# Designing a minibinder against the C-terminal helix of a class II aldolase/adducin domain

The chemical problem at this site is how to cover a row of bulky hydrophobic side chains that has positive charges mixed in. The target is a class II aldolase/adducin N-terminal domain-containing protein from bacterial candidate phyla, and its C-terminal stretch presents phenylalanines and isoleucines alongside an arginine and a lysine. Every structure and binding outcome here comes from computation, with no measurements behind it.

Target sequence: MRQNTIVEDIINIGKVLYQKDFIYATNGNLSVRKGSTVYITSTGLCKGELKTKDILEVTLDGKVRKGEPSIELQMHLGIYKNRKDINAVILAHPFFTNLIGIQPGALNLSSLPNMEEHLKKIEFIPNIAPGSQELANAVVEAMKKSNIVVIHRYGTVTTGSDLLDARYKLERLEYLARFLVFKQIIF

Starting minibinder: MFDSEEFLKQEGNTEESKDILERAKILSGFLPQVSIEELYYMIKETRKLENGGDGSYNKDESAAYFLEKLKKAYKKKKKKNKKSGLFDFDFF

This is the structural model for those sequences.
Amino acid sequence: MRQNTIVEDIINIGKVLYQKDFIYATNGNLSVRKGSTVYITSTGLCKGELKTKDILEVTLDGKVRKGEPSIELQMHLGIYKNRKDINAVILAHPFFTNLIGIQPGALNLSSLPNMEEHLKKIEFIPNIAPGSQELANAVVEAMKKSNIVVIHRYGTVTTGSDLLDARYKLERLEYLARFLVFKQIIF
Amino acid sequence: MFDSEEFLKQEGNTEESKDILERAKILSGFLPQVSIEELYYMIKETRKLENGGDGSYNKDESAAYFLEKLKKAYKKKKKKNKKSGLFDFDFF
């Protein structure tokens, strides 16, 4: 039995994220860094239905070998340039995280056991235009203090030592957000 | 069709019972497998646990108790949740 390639891992995680409603339509983007090479999803495609040709190679200095990468390419590259310990980046659109994240301070990591240990610190930034260099710069700055950034009314960026690590942060965060929404309804 | 006035008449038409019923109705829109009446009593029990019933529960602990009761109610349904569902309880 062989190990999955980086491309296969991105395709498989994209399917999982789509099935869990963390991404929708053509939204979302995933990347993995190996050395000076970044493997990133193409723009304008459903990330739950990717094929091998849809995963593009880009150098850390921004040279695109072929194709049209995600509009958030500069965000992904900026994170990798500033964090050598990060090898995977996911931008997703978790519904309950985005909903509760509108309320300042509502995303309380102490509300469930082990969330603070697994998620550590979550940084929040304002709604900045998707695909802009300004958004990329704000996320990179926030990632100096965190592995998770919630972008007001847009999405959530998780990072990890590998793609599964980044995915699990997203899953834990959304589980916590669902809990907090339920708590607000019953009290 | 659920009759709120008749239900409240039985429960003692208080501000608390009206508030709990309103919240049960909200939740029932997300949880079609659980009746409004079931949700009402789950919320009522959960709030009673807060502020030191016999266990000195805070709001987080009480809400966790609520989710465990909700998870049990969903276990009686043998179908897996579909991708299009707003709430996904696969991780329960």

The binder has 92 residues, so any higher residue number belongs to the target. In the starting model, binder helix 2 meets target F182, Q184 and I185, while helix 3 covers I186 and F187. Helix 4 runs along target F179, F182, K183, I186 and F187 and reaches S111 in a nearby loop. The binder's tail rests on target F96, Y175 and F182.

A script picks the mutations. Each candidate is built on the best design so far, the current lead, and compared with it.

## Helix 4 and the tail

Following S62A, this binder is predicted to bind the target more strongly. Binder S62, in helix 4, lies against target F187, whereas alanine only grazes that ring. Removing a hydroxyl from beside a hydrophobic group may lower the cost of shedding water. Binder F91 also gains contact with target F182, so the benefit need not be local. S62A is carried forward.

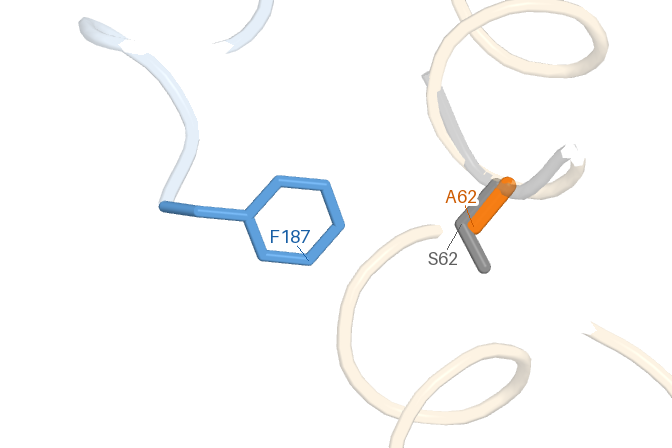
S62A beside target F187, with the old side chain in gray, the new one in orange and target residues in blue. Here and below, any dashes link polar atoms that lie close in one sampled model; the text follows the consensus of the predictions, so the two can differ.

Should the binder carry D90N, its predicted affinity will hold about steady. In the tail, D90 has no consistent target partner, while N90 forms a backbone hydrogen bond to target R178. That extra bond brings no clear benefit, and the current lead stays.

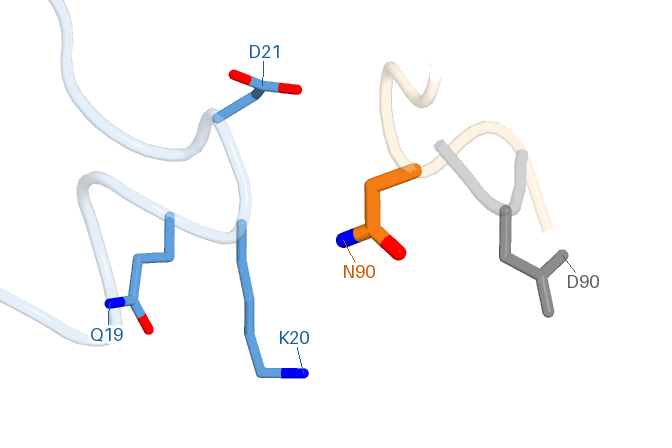
D90N with target Q19, K20 and D21, the old binder superimposed on the new pose.

Here is the call for D60E: modelled binding is sharply down. Binder D60, in helix 4, rests against target S111, hydrogen-bonds to it and forms a salt bridge with K183. Glutamate keeps the salt bridge but loses S111. Its extra methylene probably puts the carboxylate out of position to serve both partners, so matching the charge is not enough.

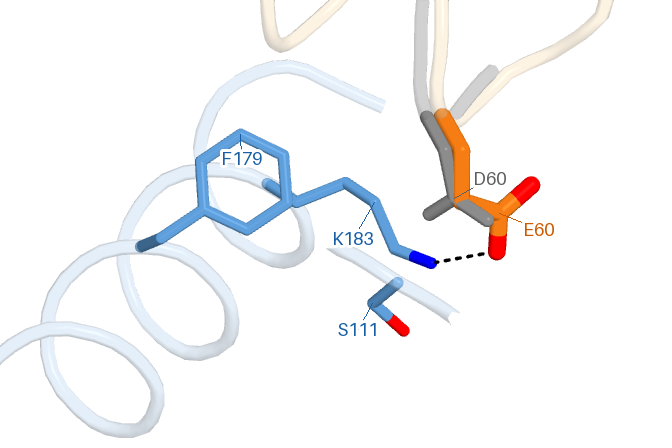
D60E with target S111, F179 and K183.

## Around the end of the target chain

Bearing T46A, K59E and A63G, the binder is expected to bind with roughly unchanged strength. In helix 3, A46 gives up most of threonine's contact with target F187. In helix 4, E59 keeps F187 and adds a salt bridge to K183, while G63 loses alanine's close fit against F179 and K183. Elsewhere, binder A62 settles onto F187 and R23 loses its hydrogen bond to the Q184 backbone. Gains and losses may cancel, and the set is not kept.

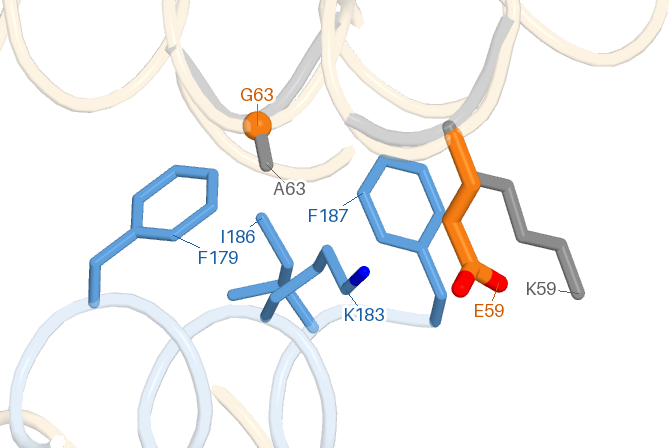
A63G and K59E with target F179, K183, I186 and F187.

Following E50V, the binder is predicted to bind about as strongly as before. Both side chains reach from helix 3 to target F187. Valine looks like the more natural neighbour for a phenyl ring, but glutamate's methylenes may supply similar contact. The current lead is unchanged.

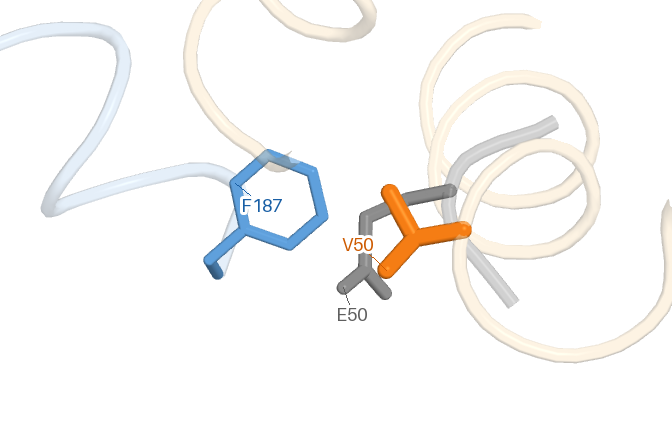
E50V next to target F187.

## The hydrophobic face around target F179 and F182

Should the binder carry F91L, its computed affinity will stay about level. In the tail, F91 touches target F182 and makes a backbone hydrogen bond to R178, whereas leucine holds no lasting contact. The contacts do not explain why this costs so little. The mutation is left behind.

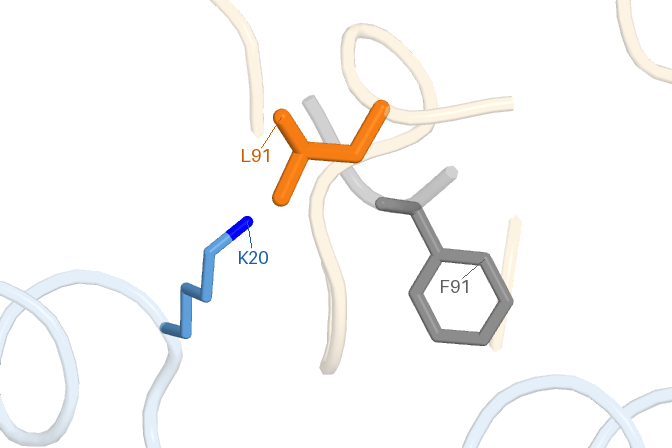
F91L with target K20, the old binder superimposed on the new pose.

For I43K, R47M and A63R, the call is that predicted binding is far down. In the current lead, I43 covers target I186, R47 hydrogen-bonds to the I186 backbone and lies against F187, and A63 fits against F179 and K183. The candidate cannot be placed reliably, so its contacts are unknown. It puts long cations in largely hydrophobic surroundings and removes a hydrogen-bond donor, and any of these changes could be responsible.

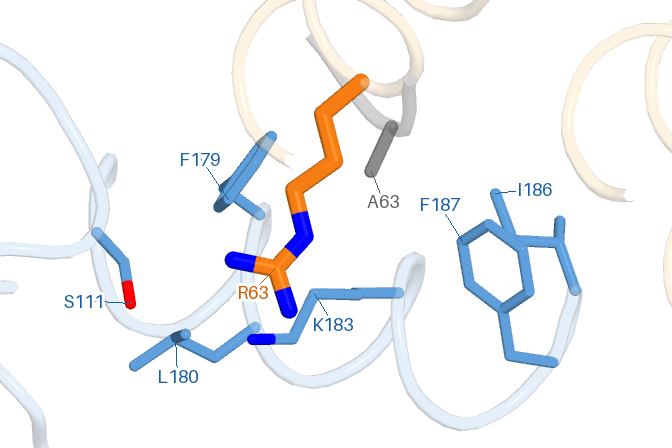
A63R overlaid on the earlier design's pose, among target S111, F179, L180, K183, I186 and F187.

Bearing I26A, L27I and L67A, the binder is predicted to bind less strongly. In helix 2, I27 preserves leucine's contacts with target F182 and I185. The alanines fall short of their partners, I185 for position 26 and F179 for position 67 in helix 4. Binder R23 picks up I186 and F30 picks up I185, without making up the difference. Lost hydrophobic coverage is the likely cause, though no single mutation is isolated.

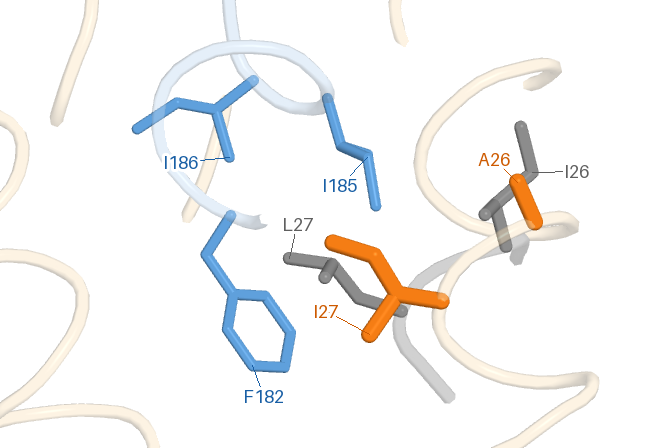
L27I and I26A with target F182, I185 and I186.

Following E50V, L67M and D90N, the binder binds more strongly in the model. V50 stays on target F187, and N90 has no stable contact this time. Where L67 reaches only F179 in the current lead, the longer, flexible methionine spans F179 and F182. E50V and D90N are each neutral alone, which points toward L67M, but a combined effect remains possible. All three are carried forward.

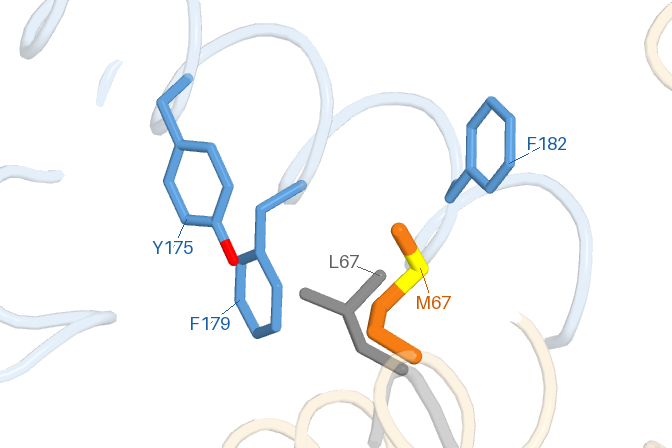
L67M with target Y175, F179 and F182.

## The contact face of helix 4

Should the binder carry D60H, A62L and L70V, its expected affinity will fall steeply. Before the change, D60 engages target S111 and K183, A62 skims F187, and L70 contacts F182. No dependable bound arrangement emerges afterward. Histidine lacks the negative charge, leucine may crowd F187, and valine may be too short to reach F182, but these effects cannot be separated.

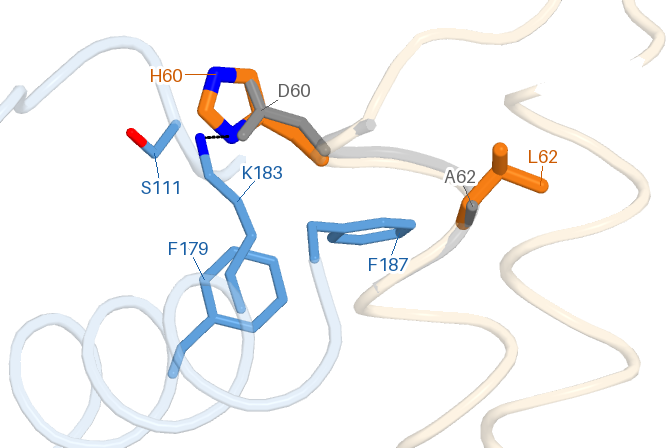
D60H and A62L with target S111, F179, K183 and F187.

The call for F30M, A63N and M67E is that computed binding is heavily down. In the current lead, F30 of helix 2 touches target F96, A63 meets F179 and K183, and M67 spans F179 and F182. The model finds no convincing placement for the candidate. Burying an amide and a carboxylate against phenyl rings is plausibly costly, and losing the F30 ring may add to that.

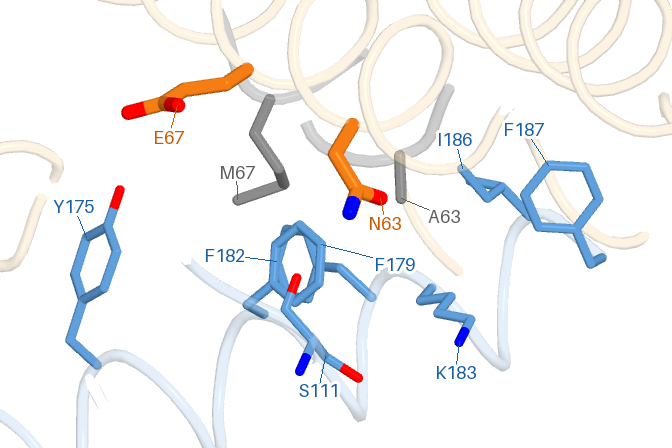
A63N and M67E overlaid on the earlier design's pose, with target residues including F179, F182 and K183.

Bearing D60Q, F66W and F91Y, the binder is predicted to bind far less strongly. The contacts at stake are D60 with target S111 and K183, F66 with I186, and F91 with F96, R178 and F182. The new complex is too uncertain to interpret. Glutamine cannot form aspartate's salt bridge, and the two enlarged aromatics may also fit poorly.

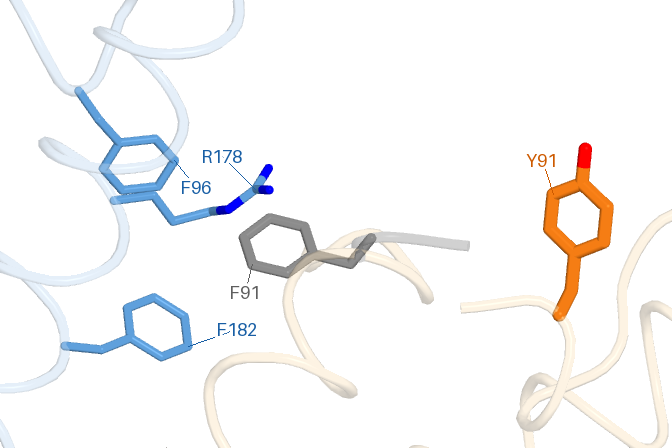
F91Y overlaid on the earlier design's pose, with target F96, R178 and F182.

Following T46A, A63G and F91T, the binder is expected to bind more strongly. A46 now sits against target F187, which T46 only brushes in the current lead. G63 trades alanine's contacts with F179 and K183 for glancing ones with F179, I186 and F187. T91 keeps the backbone hydrogen bond to R178 but gives up the ring's contacts with F96, R178 and F182.

Meanwhile, binder F30 and L31 both gain contact with F182, and R23 loses its bond to the Q184 backbone. Smaller side chains may let the binder seat differently. T46A and A63G also appear in the earlier neutral candidate with K59E, but the background differs, so F91T cannot take sole credit. All three join the current lead.

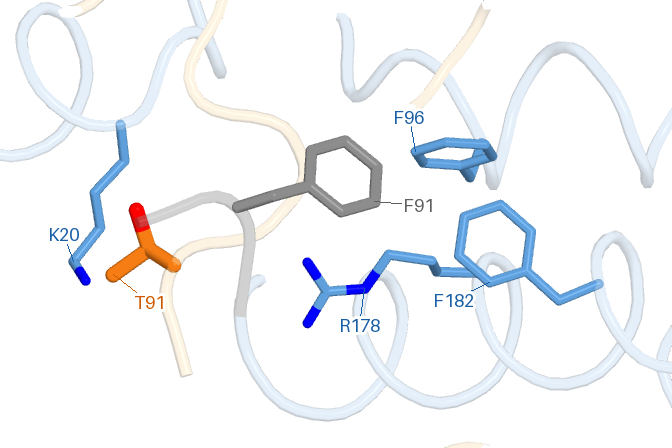
F91T with target K20, F96, R178 and F182.

## Helices 2 and 4 along target I185 to F187

Should the binder carry R23H, K59L and T91L, its predicted affinity will drop a long way. In the current lead, R23 lies against target I185 and hydrogen-bonds to its backbone, K59 contacts F187, and the T91 backbone bonds to R178. The candidate has no trustworthy bound structure. Leucine at 91 is tolerated in an earlier background, so suspicion leans toward the other two mutations; histidine, for one, may lack arginine's reach.

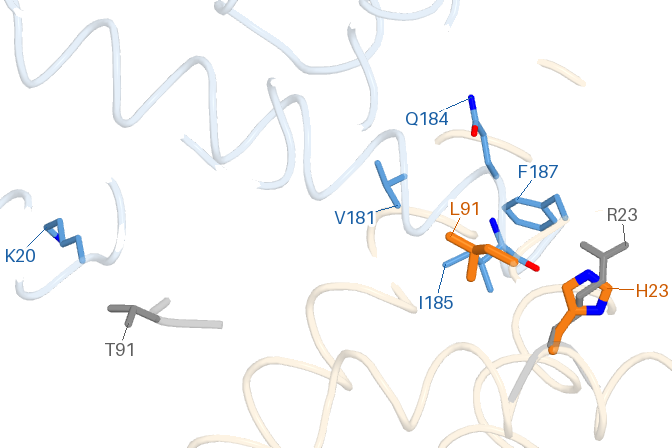
T91L and R23H overlaid on the earlier design's pose, with target K20, V181, Q184, I185 and F187.

Here is the call for G63Y: predicted binding is drastically down. Glycine makes only light contact with target F179, I186 and F187, and with tyrosine the model cannot settle on a binding mode. The likely reason is that helix 4 passes too close to the target to admit a ring. That fits alanine and glycine both being tolerated, and the poor showing of the candidates containing arginine or asparagine here. Sparse contacts do not necessarily mean spare room.

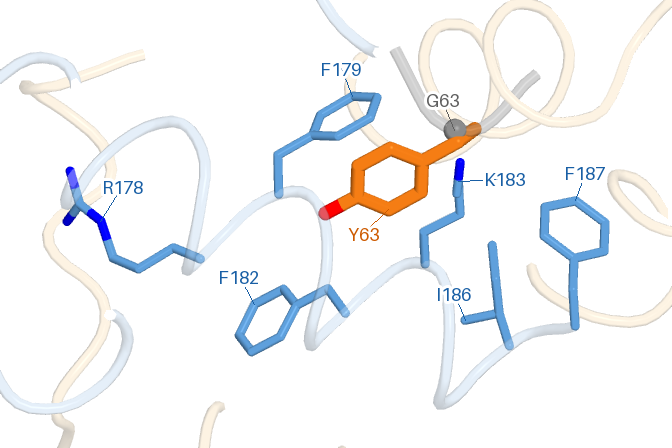
G63Y among target R178, F179, F182, K183, I186 and F187.

Bearing I26V, K59W and F89Q, the binder binds much less strongly in the model. V26 still touches target I185, and W59 still touches F187. In the tail, however, Q89 loses phenylalanine's contacts with F95 and F96 and its backbone hydrogen bond to R178. Binder D60 also loses its hydrogen bond to S111, while R23 gains contact with I186. Losing the tail's aromatic anchor is a plausible cause, though the other mutations may contribute.

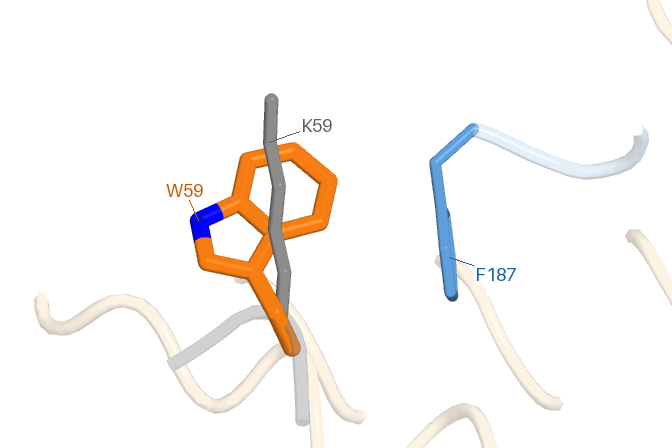
K59W beside target F187.

Following R23I, the binder is predicted to bind far more weakly. Isoleucine touches both target I185 and I186, but its side chain cannot donate arginine's hydrogen bond to the I185 backbone. Along helix 2, I26 loses I185 and F30 loses F182, although F66 in helix 4 gains F182. Carbonyls at a helix's C-terminal end lack their usual partners, so arginine probably caps one and helps hold helix 2 in place. The current lead keeps R23.

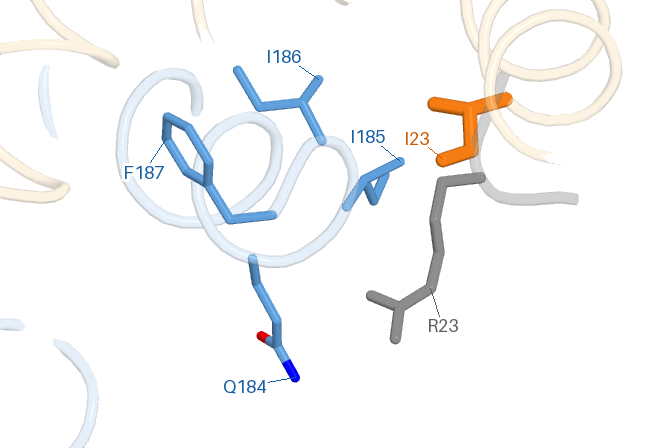
R23I with target Q184, I185, I186 and F187.

## The whole interface

The best design is the candidate that adds T46A, A63G and F91T to the earlier S62A, E50V, L67M and D90N. Its predicted binding is far stronger than the starting design's, and its interface is modelled with confidence.

Final sequence: MFDSEEFLKQEGNTEESKDILERAKILSGFLPQVSIEELYYMIKEARKLVNGGDGSYNKDEAGAYFMEKLKKAYKKKKKKNKKSGLFDFNTF

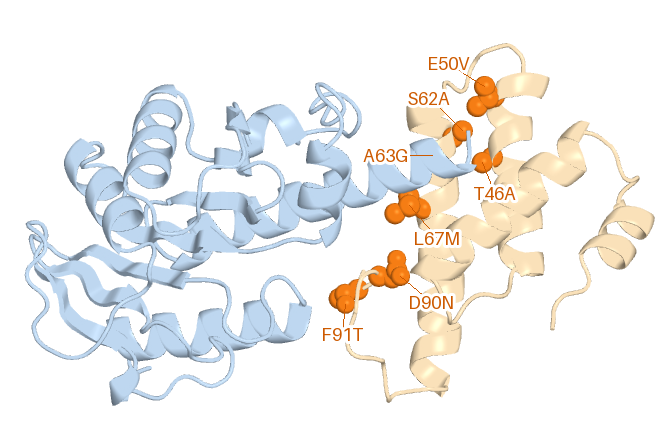
The final complex, with the target in pale blue, the binder in pale orange and the side chains that differ from the start as orange spheres.

The predictions favor broad hydrophobic coverage of the target's C-terminal helix. Binder L27, F30, L31, M67 and L70 surround target F182, with M67 also reaching F179. Binder I26 and L27 cover I185, and I43 and F66 cover I186. Around target F187, the small binder residues A46, V50 and A62 sit alongside the long chains of R47 and K59. In the tail, aromatic F89 meets target F95 and F96, and F92 meets Y175 and R178, while position 91 can do without a ring.

They also favor precisely placed polar groups. Single mutations support arginine at binder position 23 for the target I185 backbone, and aspartate at 60 for S111 and K183. Binder R47 makes a similar bond to the I186 backbone, though it is never tested alone. Position 63 is best kept to glycine or alanine. By these predictions, the things to avoid are bulk at 63, a longer acid at 60, a hydrophobic replacement for R23 and, less certainly, shrinking or adding polarity to the hydrophobic side chains at 26, 43, 67 and 89.